# Changing a minibinder against a PadR domain

The target is Transcription regulator PadR N-terminal domain-containing protein.

Target sequence: MATDRRASWLKGVLDLLVLSCLTEGESYGYAIAHTLDAAGLGHIKGGTLYPVLNRLEEAGLVRAEFRAAERGPGRRYYRLTDEGRATLRHQSAQWETFQDSVRRVLTTPGGER

Starting binder: MTEAERQRAIARGERLLRRQVRVLRDGGGLSEEEKKKRAESLYRQILLAIADLDFDDRAAMMRKTKRRAREAAA

Predicted complex (target, then binder):
């Protein structure tokens, strides 16, 4: 029986992906979720995404600001801090190395006995 | 999530969103800072109430609330 493994794999990298969504400017939760879905990473619920944003804020990697629209509901906007930008750069490099290692194992013919 | 649970979450989220808009627009006697603080507190309650809804449902709730607020101001 086939299962969708994306949610399981995403747990290990979601923090990094959320930071990456903020590189070109501030954003908010729905826009971040939409970006990740458009990239083929699946639907991410608020119950999964907002704890990540809270954790990143607590760690000082993002800063949040609530903005009220003149004629509508408000929402929290998130942006990278300087430490968040540095963390994103460092962890992106680490992920590239990890990803290469995984790819090498997956493309090794036959495997070892 | 059952459809009944989904509808209850939507109804609760919409009530909280309407309250937030009223505070921002009609919070008589409150400074702008006090209005923003109360609106942010309501926002946190909204996120809890709708934590399990799809983002499409949330987007529809936000659009509906924004439309109603604009119509009320016209």

None of these binders was made or assayed, so every structure and binding effect is a prediction.

Step 1. Leu47→Val + Phe55→Met was predicted to be harmless, with no clear gain. Val47, in the binder's second helix, still touched target Tyr50. In the third helix, Phe55 had lain against target Tyr30, Ala33, Ile44, Lys45, Gly46, Leu49 and Tyr50, whereas Met55 reached only Tyr30 and Ala33. Binder Lys36 also lost its hydrogen bond to the backbone of target Phe66. The contacts do not explain why these losses were tolerated. The starting binder remained the working design.

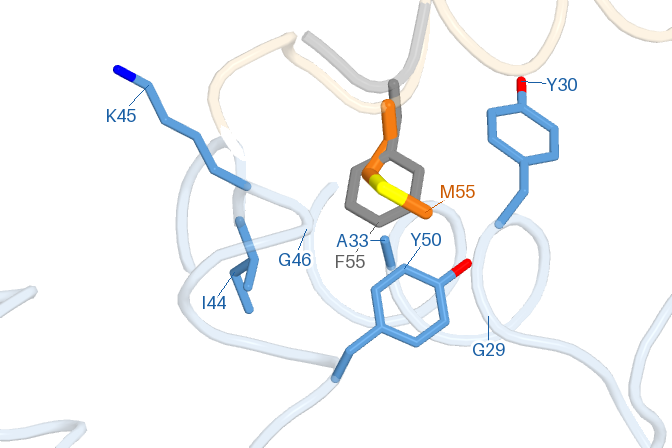
Phe55→Met near target Tyr30, Ala33 and Tyr50, with the old side chain gray, the new one orange and target residues blue. In every panel, a dashed line is a polar contact in that particular model; the text counts only contacts that most of the models share.

Step 2. Glu40→Ile + Asp56→Ile was predicted to impair binding and was dropped. The model could not place this variant reliably. Glu40, in the second helix, had touched target Phe66 and formed a salt bridge with target Arg76, which uncharged isoleucine cannot do. Asp56 had only grazed target Tyr30, but either change could have been responsible.

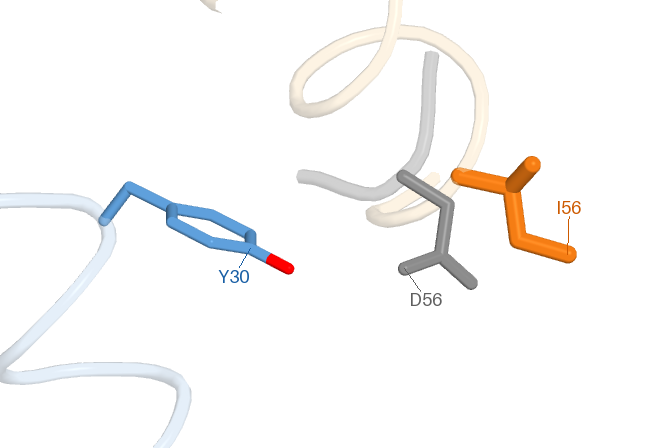
Asp56→Ile beside target Tyr30, overlaid on the earlier pose.

Step 3. Glu40→Tyr + Phe55→Ala made the binder much less likely to bind, by the model, and gave no dependable pose. The pair removed both the charge facing target Arg76 and the ring that had covered the patch around target Tyr30. Alanine was probably too small for that patch, though its effect was not isolated.

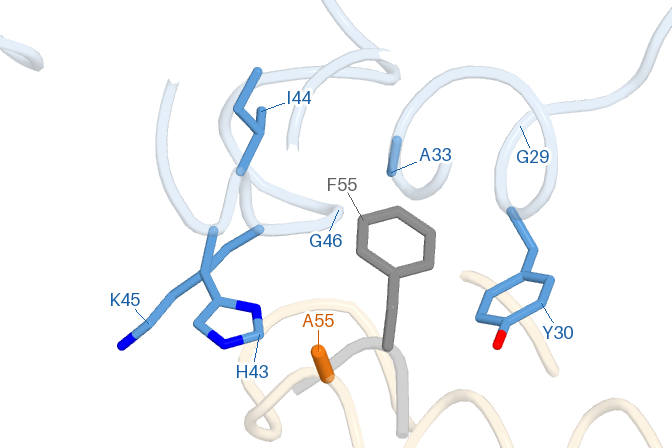
Phe55→Ala near target Tyr30, Ala33 and Ile44, overlaid on the earlier pose.

Step 4. Glu40→Gln + Phe55→Asp was predicted to be very harmful, again leaving the pose uncertain. Glutamine has glutamate's shape without the charge that attracts target Arg76. Aspartate brought a charge to a largely nonpolar patch, where shedding its water would be costly. Both may have contributed.

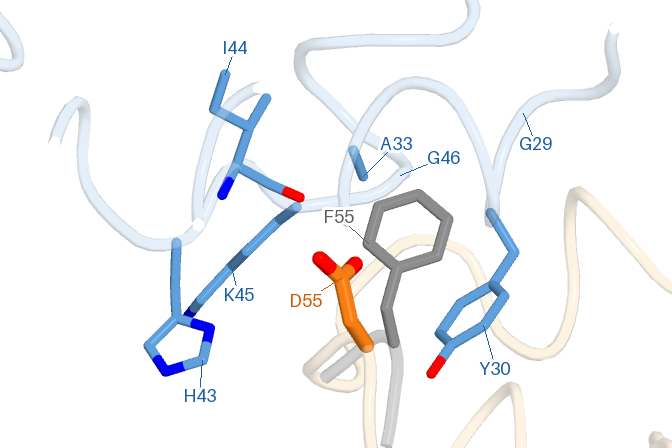
Phe55→Asp near target Tyr30, Ala33 and Ile44, overlaid on the earlier pose.

Step 5. Glu40→Asp left predicted binding about the same. The shorter acid kept both the contact with target Phe66 and the salt bridge with target Arg76, suggesting that charge mattered more here than length. The working design was still the starting binder.

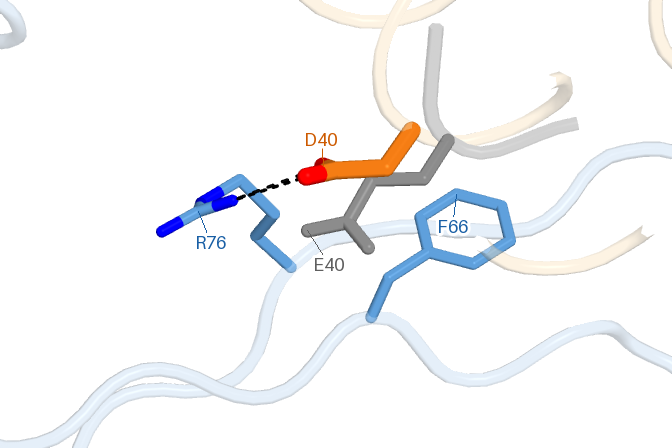
Glu40→Asp beside target Phe66 and Arg76.

Step 6. Leu47→Tyr + Thr65→Asn + Ala73→Val was predicted to impair binding severely and was set aside without a reliable pose. Leu47 had rested against target Tyr50, while in the third helix Thr65 had met target Pro73 and Ala73 had brushed target Arg71. A bulky tyrosine may have crowded the first site, but the three effects could not be separated.

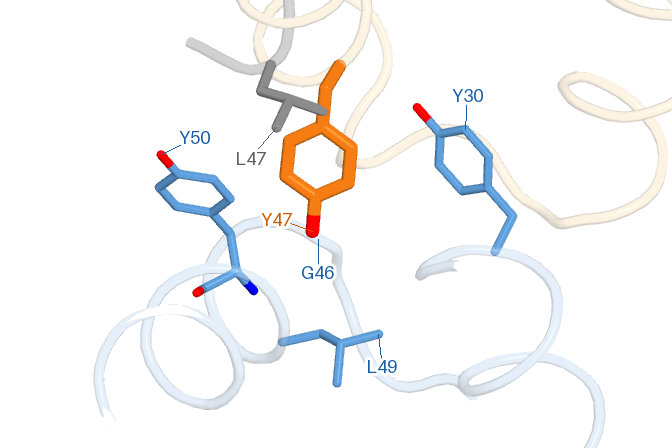
Leu47→Tyr near target Tyr30, Gly46, Leu49 and Tyr50.

Step 7. Tyr43→Phe + Leu47→Val + Phe55→Met was predicted to improve binding and became the working design. In the second helix, Tyr43 had touched target Phe66, Arg75 and Arg76; Phe43 exchanged the Arg75 contact for one with target Tyr50. Val47 stayed against that tyrosine, Met55 met target Gly29, Tyr30, Ala33 and Tyr50, and binder Lys36 again lost its hydrogen bond. Since this variant differed from step 1 only at position 43, Phe43 appeared to supply the gain in this combination. Without a hydroxyl, its ring may have settled more easily among the target's aromatic side chains.

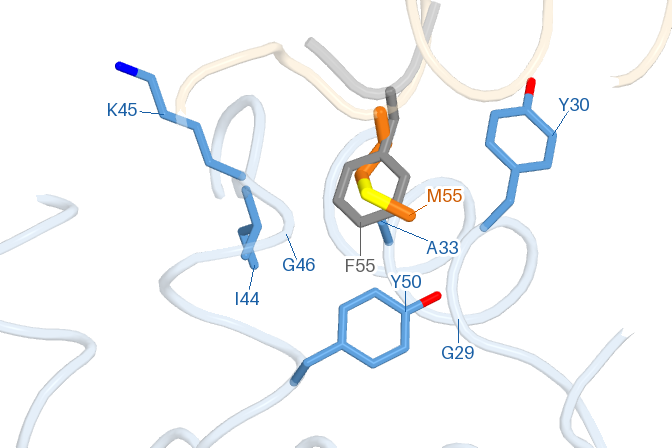
Phe55→Met near target Gly29, Tyr30, Ala33 and Tyr50.

Step 8. With Gln20→Leu, the binder was far less likely to bind, by the model, and had no trustworthy pose. Gln20, in the first helix, had touched target Phe66 and Pro73 and hydrogen-bonded to the backbone of target Gly74. Leucine is similar in size but cannot make that bond, which probably helped anchor the target's loop. Gln20 was retained.

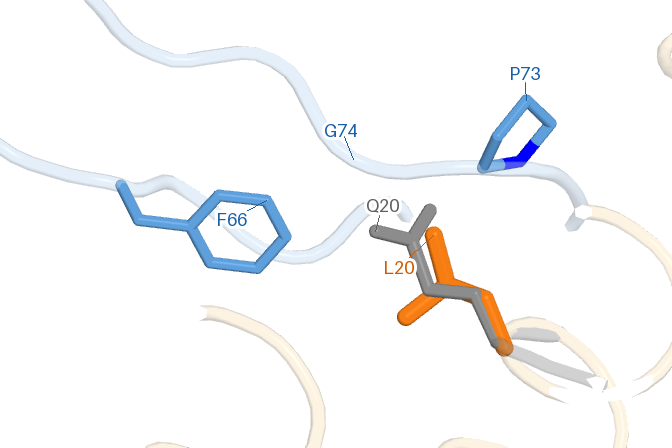
Gln20→Leu near target Phe66, Pro73 and Gly74, overlaid on the earlier pose.

Step 9. Glu32→Pro + Asp56→Glu was predicted to be helpful, and both changes joined the working design. Asp56 had only skimmed target Tyr30 and His43, whereas the longer Glu56 reached Tyr30 with a hydrogen bond. Position 32 made no lasting target contact before or after, but proline can stabilize the start of a helix, here the second. Either change could have supplied the gain.

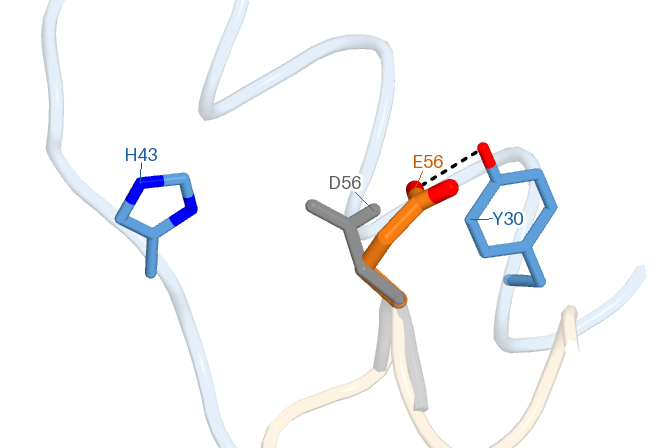
Asp56→Glu beside target Tyr30 and His43.

Step 10. Gly13→Ala was predicted to be very harmful and was rejected, with the pose unresolved. Gly13, in the first helix, had no steady contact with the target, so contacts do not explain this. One possibility is that the added methyl disturbed the binder's own packing.

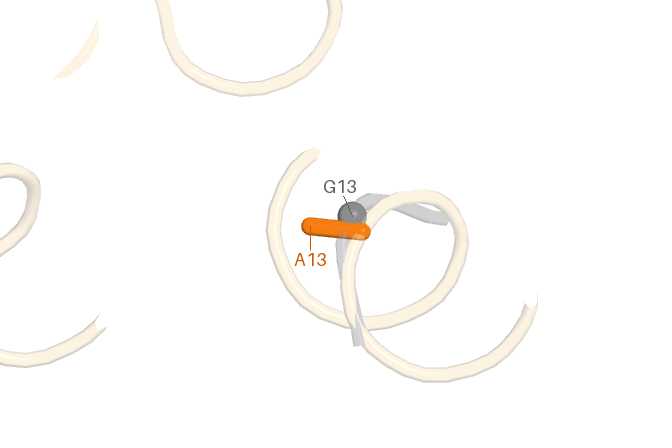
Gly13→Ala overlaid on the earlier pose, with no target residue close enough to draw.

Step 11. Phe43→Tyr + Leu53→Lys + Glu56→Ala was predicted to impair binding greatly, and no convincing pose emerged. It restored a hydroxyl to the ring between target Tyr50, Phe66 and Arg76, and removed the group that hydrogen-bonded to target Tyr30. It also put a positive charge in the binder loop beside target Lys45, which Leu53 had lightly touched, inviting repulsion. No single cause could be assigned, and none of the changes was kept.

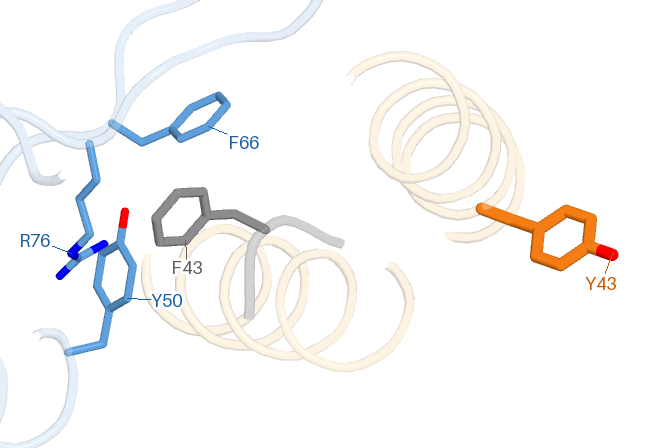
Phe43→Tyr among target Tyr50, Phe66 and Arg76, overlaid on the earlier pose.

Step 12. Gln20→Lys + Glu40→Ile + Glu56→Val left the binder much less likely to bind, by the model, and it was discarded without a settled pose. The old residues had all made polar links to the target: Gln20 to Gly74, Glu40 to Arg76 and Glu56 to Tyr30. Isoleucine and valine cannot replace such links, and lysine may have been unwelcome near the target's arginines.

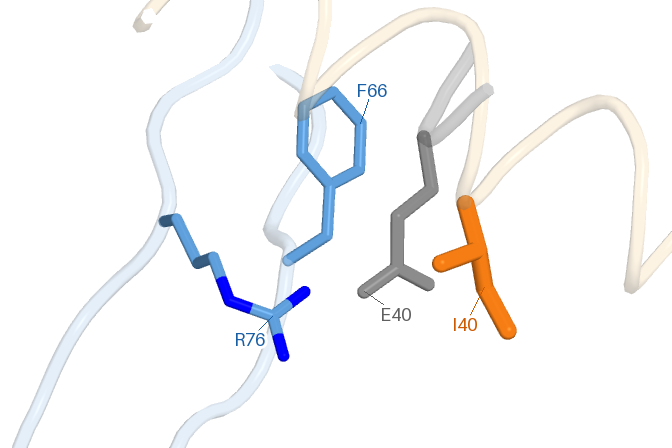
Glu40→Ile beside target Phe66 and Arg76, overlaid on the earlier pose.

Step 13. Arg58→Phe was predicted to improve binding greatly and entered the working design. Arg58, in the third helix, had lain against target Tyr50 and hydrogen-bonded to it, while Phe58 scarcely reached it. The new contacts arose nearby: binder Leu53 and Met55 formed backbone-to-backbone hydrogen bonds with target Gly46 and Ile44, respectively, and binder Asp54 formed a salt bridge with target Lys45. The benefit therefore seemed indirect, perhaps because replacing arginine let the binder's loop sit closer to the target's.

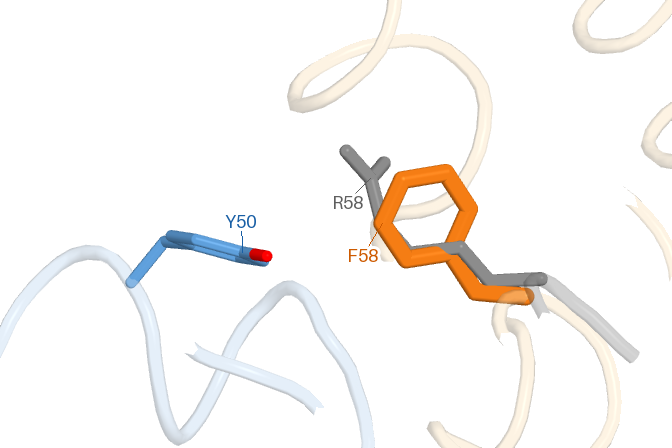
Arg58→Phe beside target Tyr50.

Step 14. Ala51→Gly + Met55→Asn was predicted to be strongly harmful and was not kept. Gly51 preserved the binder loop's backbone hydrogen bond to target Gly47. Asn55, however, touched only target Tyr30 and Ala33, giving up methionine's broad coverage and its backbone bond to target Ile44. The links from binder Leu53 and Asp54 vanished too, as did binder Ala73's contact with target Arg71. A polar residue on this patch, a more flexible loop, or both may have loosened the fit.

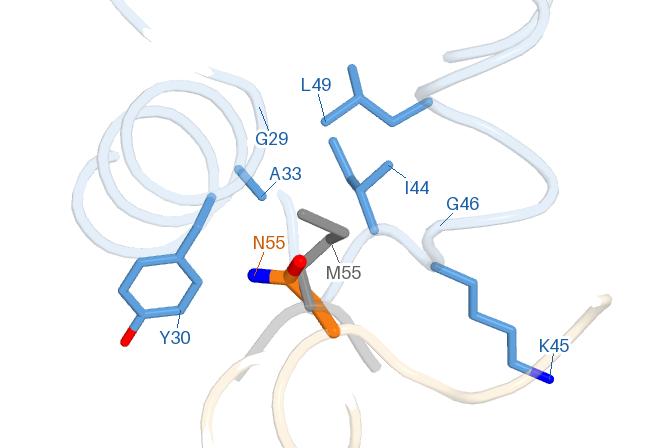
Met55→Asn near target Tyr30, Ala33, Ile44 and Leu49.

Step 15. Gln20→Ile + Met62→Leu made binding far less likely, by the model, and was abandoned with its placement in doubt. As in step 8, position 20 could no longer hydrogen-bond to target Gly74. Met62, in the third helix, had lain against target Pro73 and Arg75; branched leucine might fit there less well, but was not tried alone.

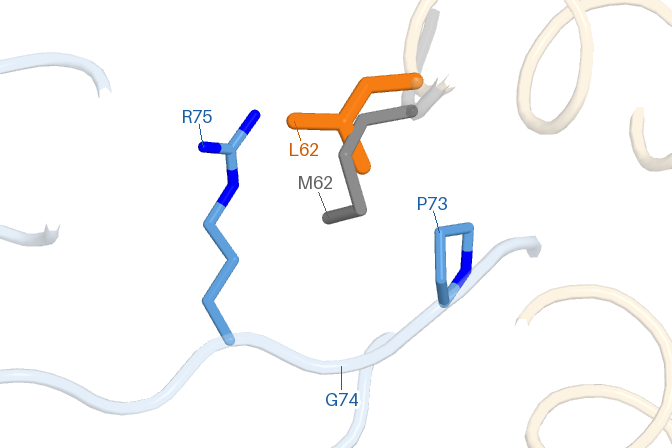
Met62→Leu near target Pro73, Gly74 and Arg75, overlaid on the earlier pose.

Step 16. Glu40→Gln + Ile50→Asp + Arg63→Gln was predicted to impair binding sharply and was rejected. Gln40 still touched target Phe66 but lost the salt bridge to target Arg76. Asp50 gave up isoleucine's light contacts with target Gly46, Gly47 and Tyr50, and binder Met55 slipped off Gly46. Position 63 had no steady target contact in either form. The lost bridge and the new charge at the end of the second helix were both plausible causes.

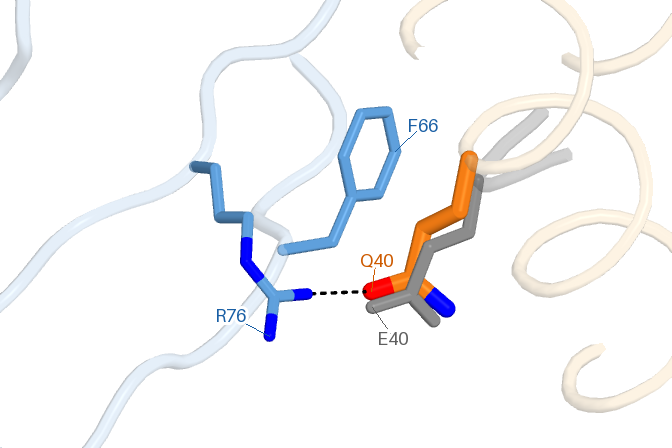
Glu40→Gln beside target Phe66 and Arg76.

Step 17. Lys36→Arg + Ala69→Leu was predicted to be very harmful, so the working design stood. Arg36 lost lysine's contact with target Phe66. Ala69 had grazed target Arg71 and Gly72, while Leu69 pressed against target Gly72 and Pro73. Binder Leu24 gained a contact with target Phe66, but binder Val21 left Gly72, Glu40 left Phe66, and Asp54 lost its salt bridge. The larger side chains may have shifted the whole binder.

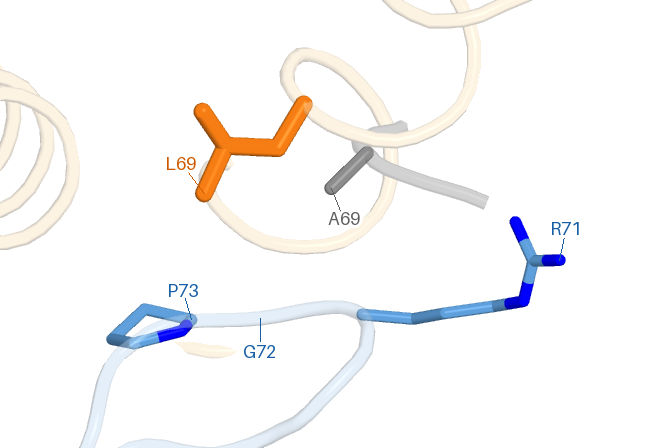
Ala69→Leu near target Arg71, Gly72 and Pro73.

Step 18. Asp54→Ala was predicted to impair binding heavily and was dropped, having produced no reliable pose. In the binder loop, Asp54 had touched target His43 and paired with target Lys45. Alanine cannot form that salt bridge, so this lone change suggested that the acid helped hold the loop in place.

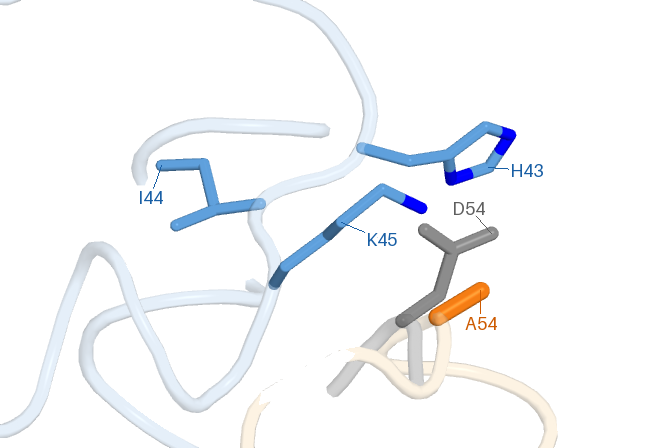
Asp54→Ala near target His43, Ile44 and Lys45, overlaid on the earlier pose.

The best design came from step 13 and carried Glu32→Pro + Tyr43→Phe + Leu47→Val + Phe55→Met + Asp56→Glu + Arg58→Phe. By the model, it was far more likely to bind than the starting binder, and its interface was confidently predicted.

Final binder: MTEAERQRAIARGERLLRRQVRVLRDGGGLSPEEKKKRAESLFRQIVLAIADLDMEDFAAMMRKTKRRAREAAA

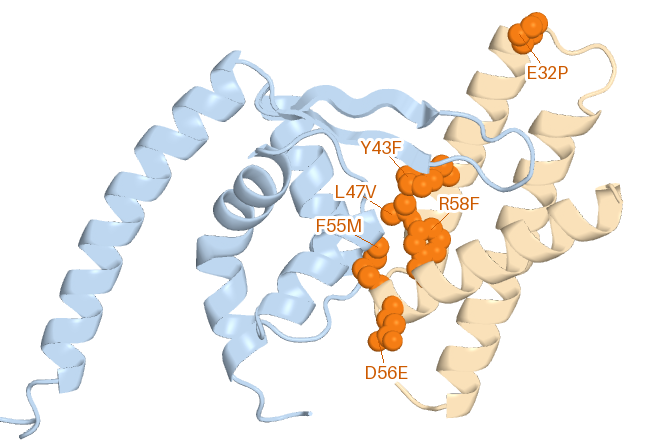
The final complex, with the target pale blue, the binder pale orange and side chains that differ from the start as orange spheres.

The predictions favored nonpolar binder side chains on two target patches: Met55 on the surface around Tyr30, Ala33 and Leu49, and Phe43 among Tyr50, Phe66 and Arg76, with Val47 alongside. They also favored Phe58, apparently because it let the neighboring binder backbone pair with target Ile44 and Gly46. Binder Leu17, Val21, Met62 and Thr65 surrounded target Pro73, though their individual contributions were not established.

The favored polar anchors were Gln20 for the backbone of target Gly74, an acid at position 40 for target Arg76, and Asp54 for target Lys45. Glu56 was less certain, since in the final complex it lacked its hydrogen bond to target Tyr30 and lay near the like charge of target Asp37. The predictions argued against removing those anchors or enlarging binder Gly13 and, on the weaker evidence of combined changes, against a small or polar residue at binder position 55 or added bulk at 47 and 69.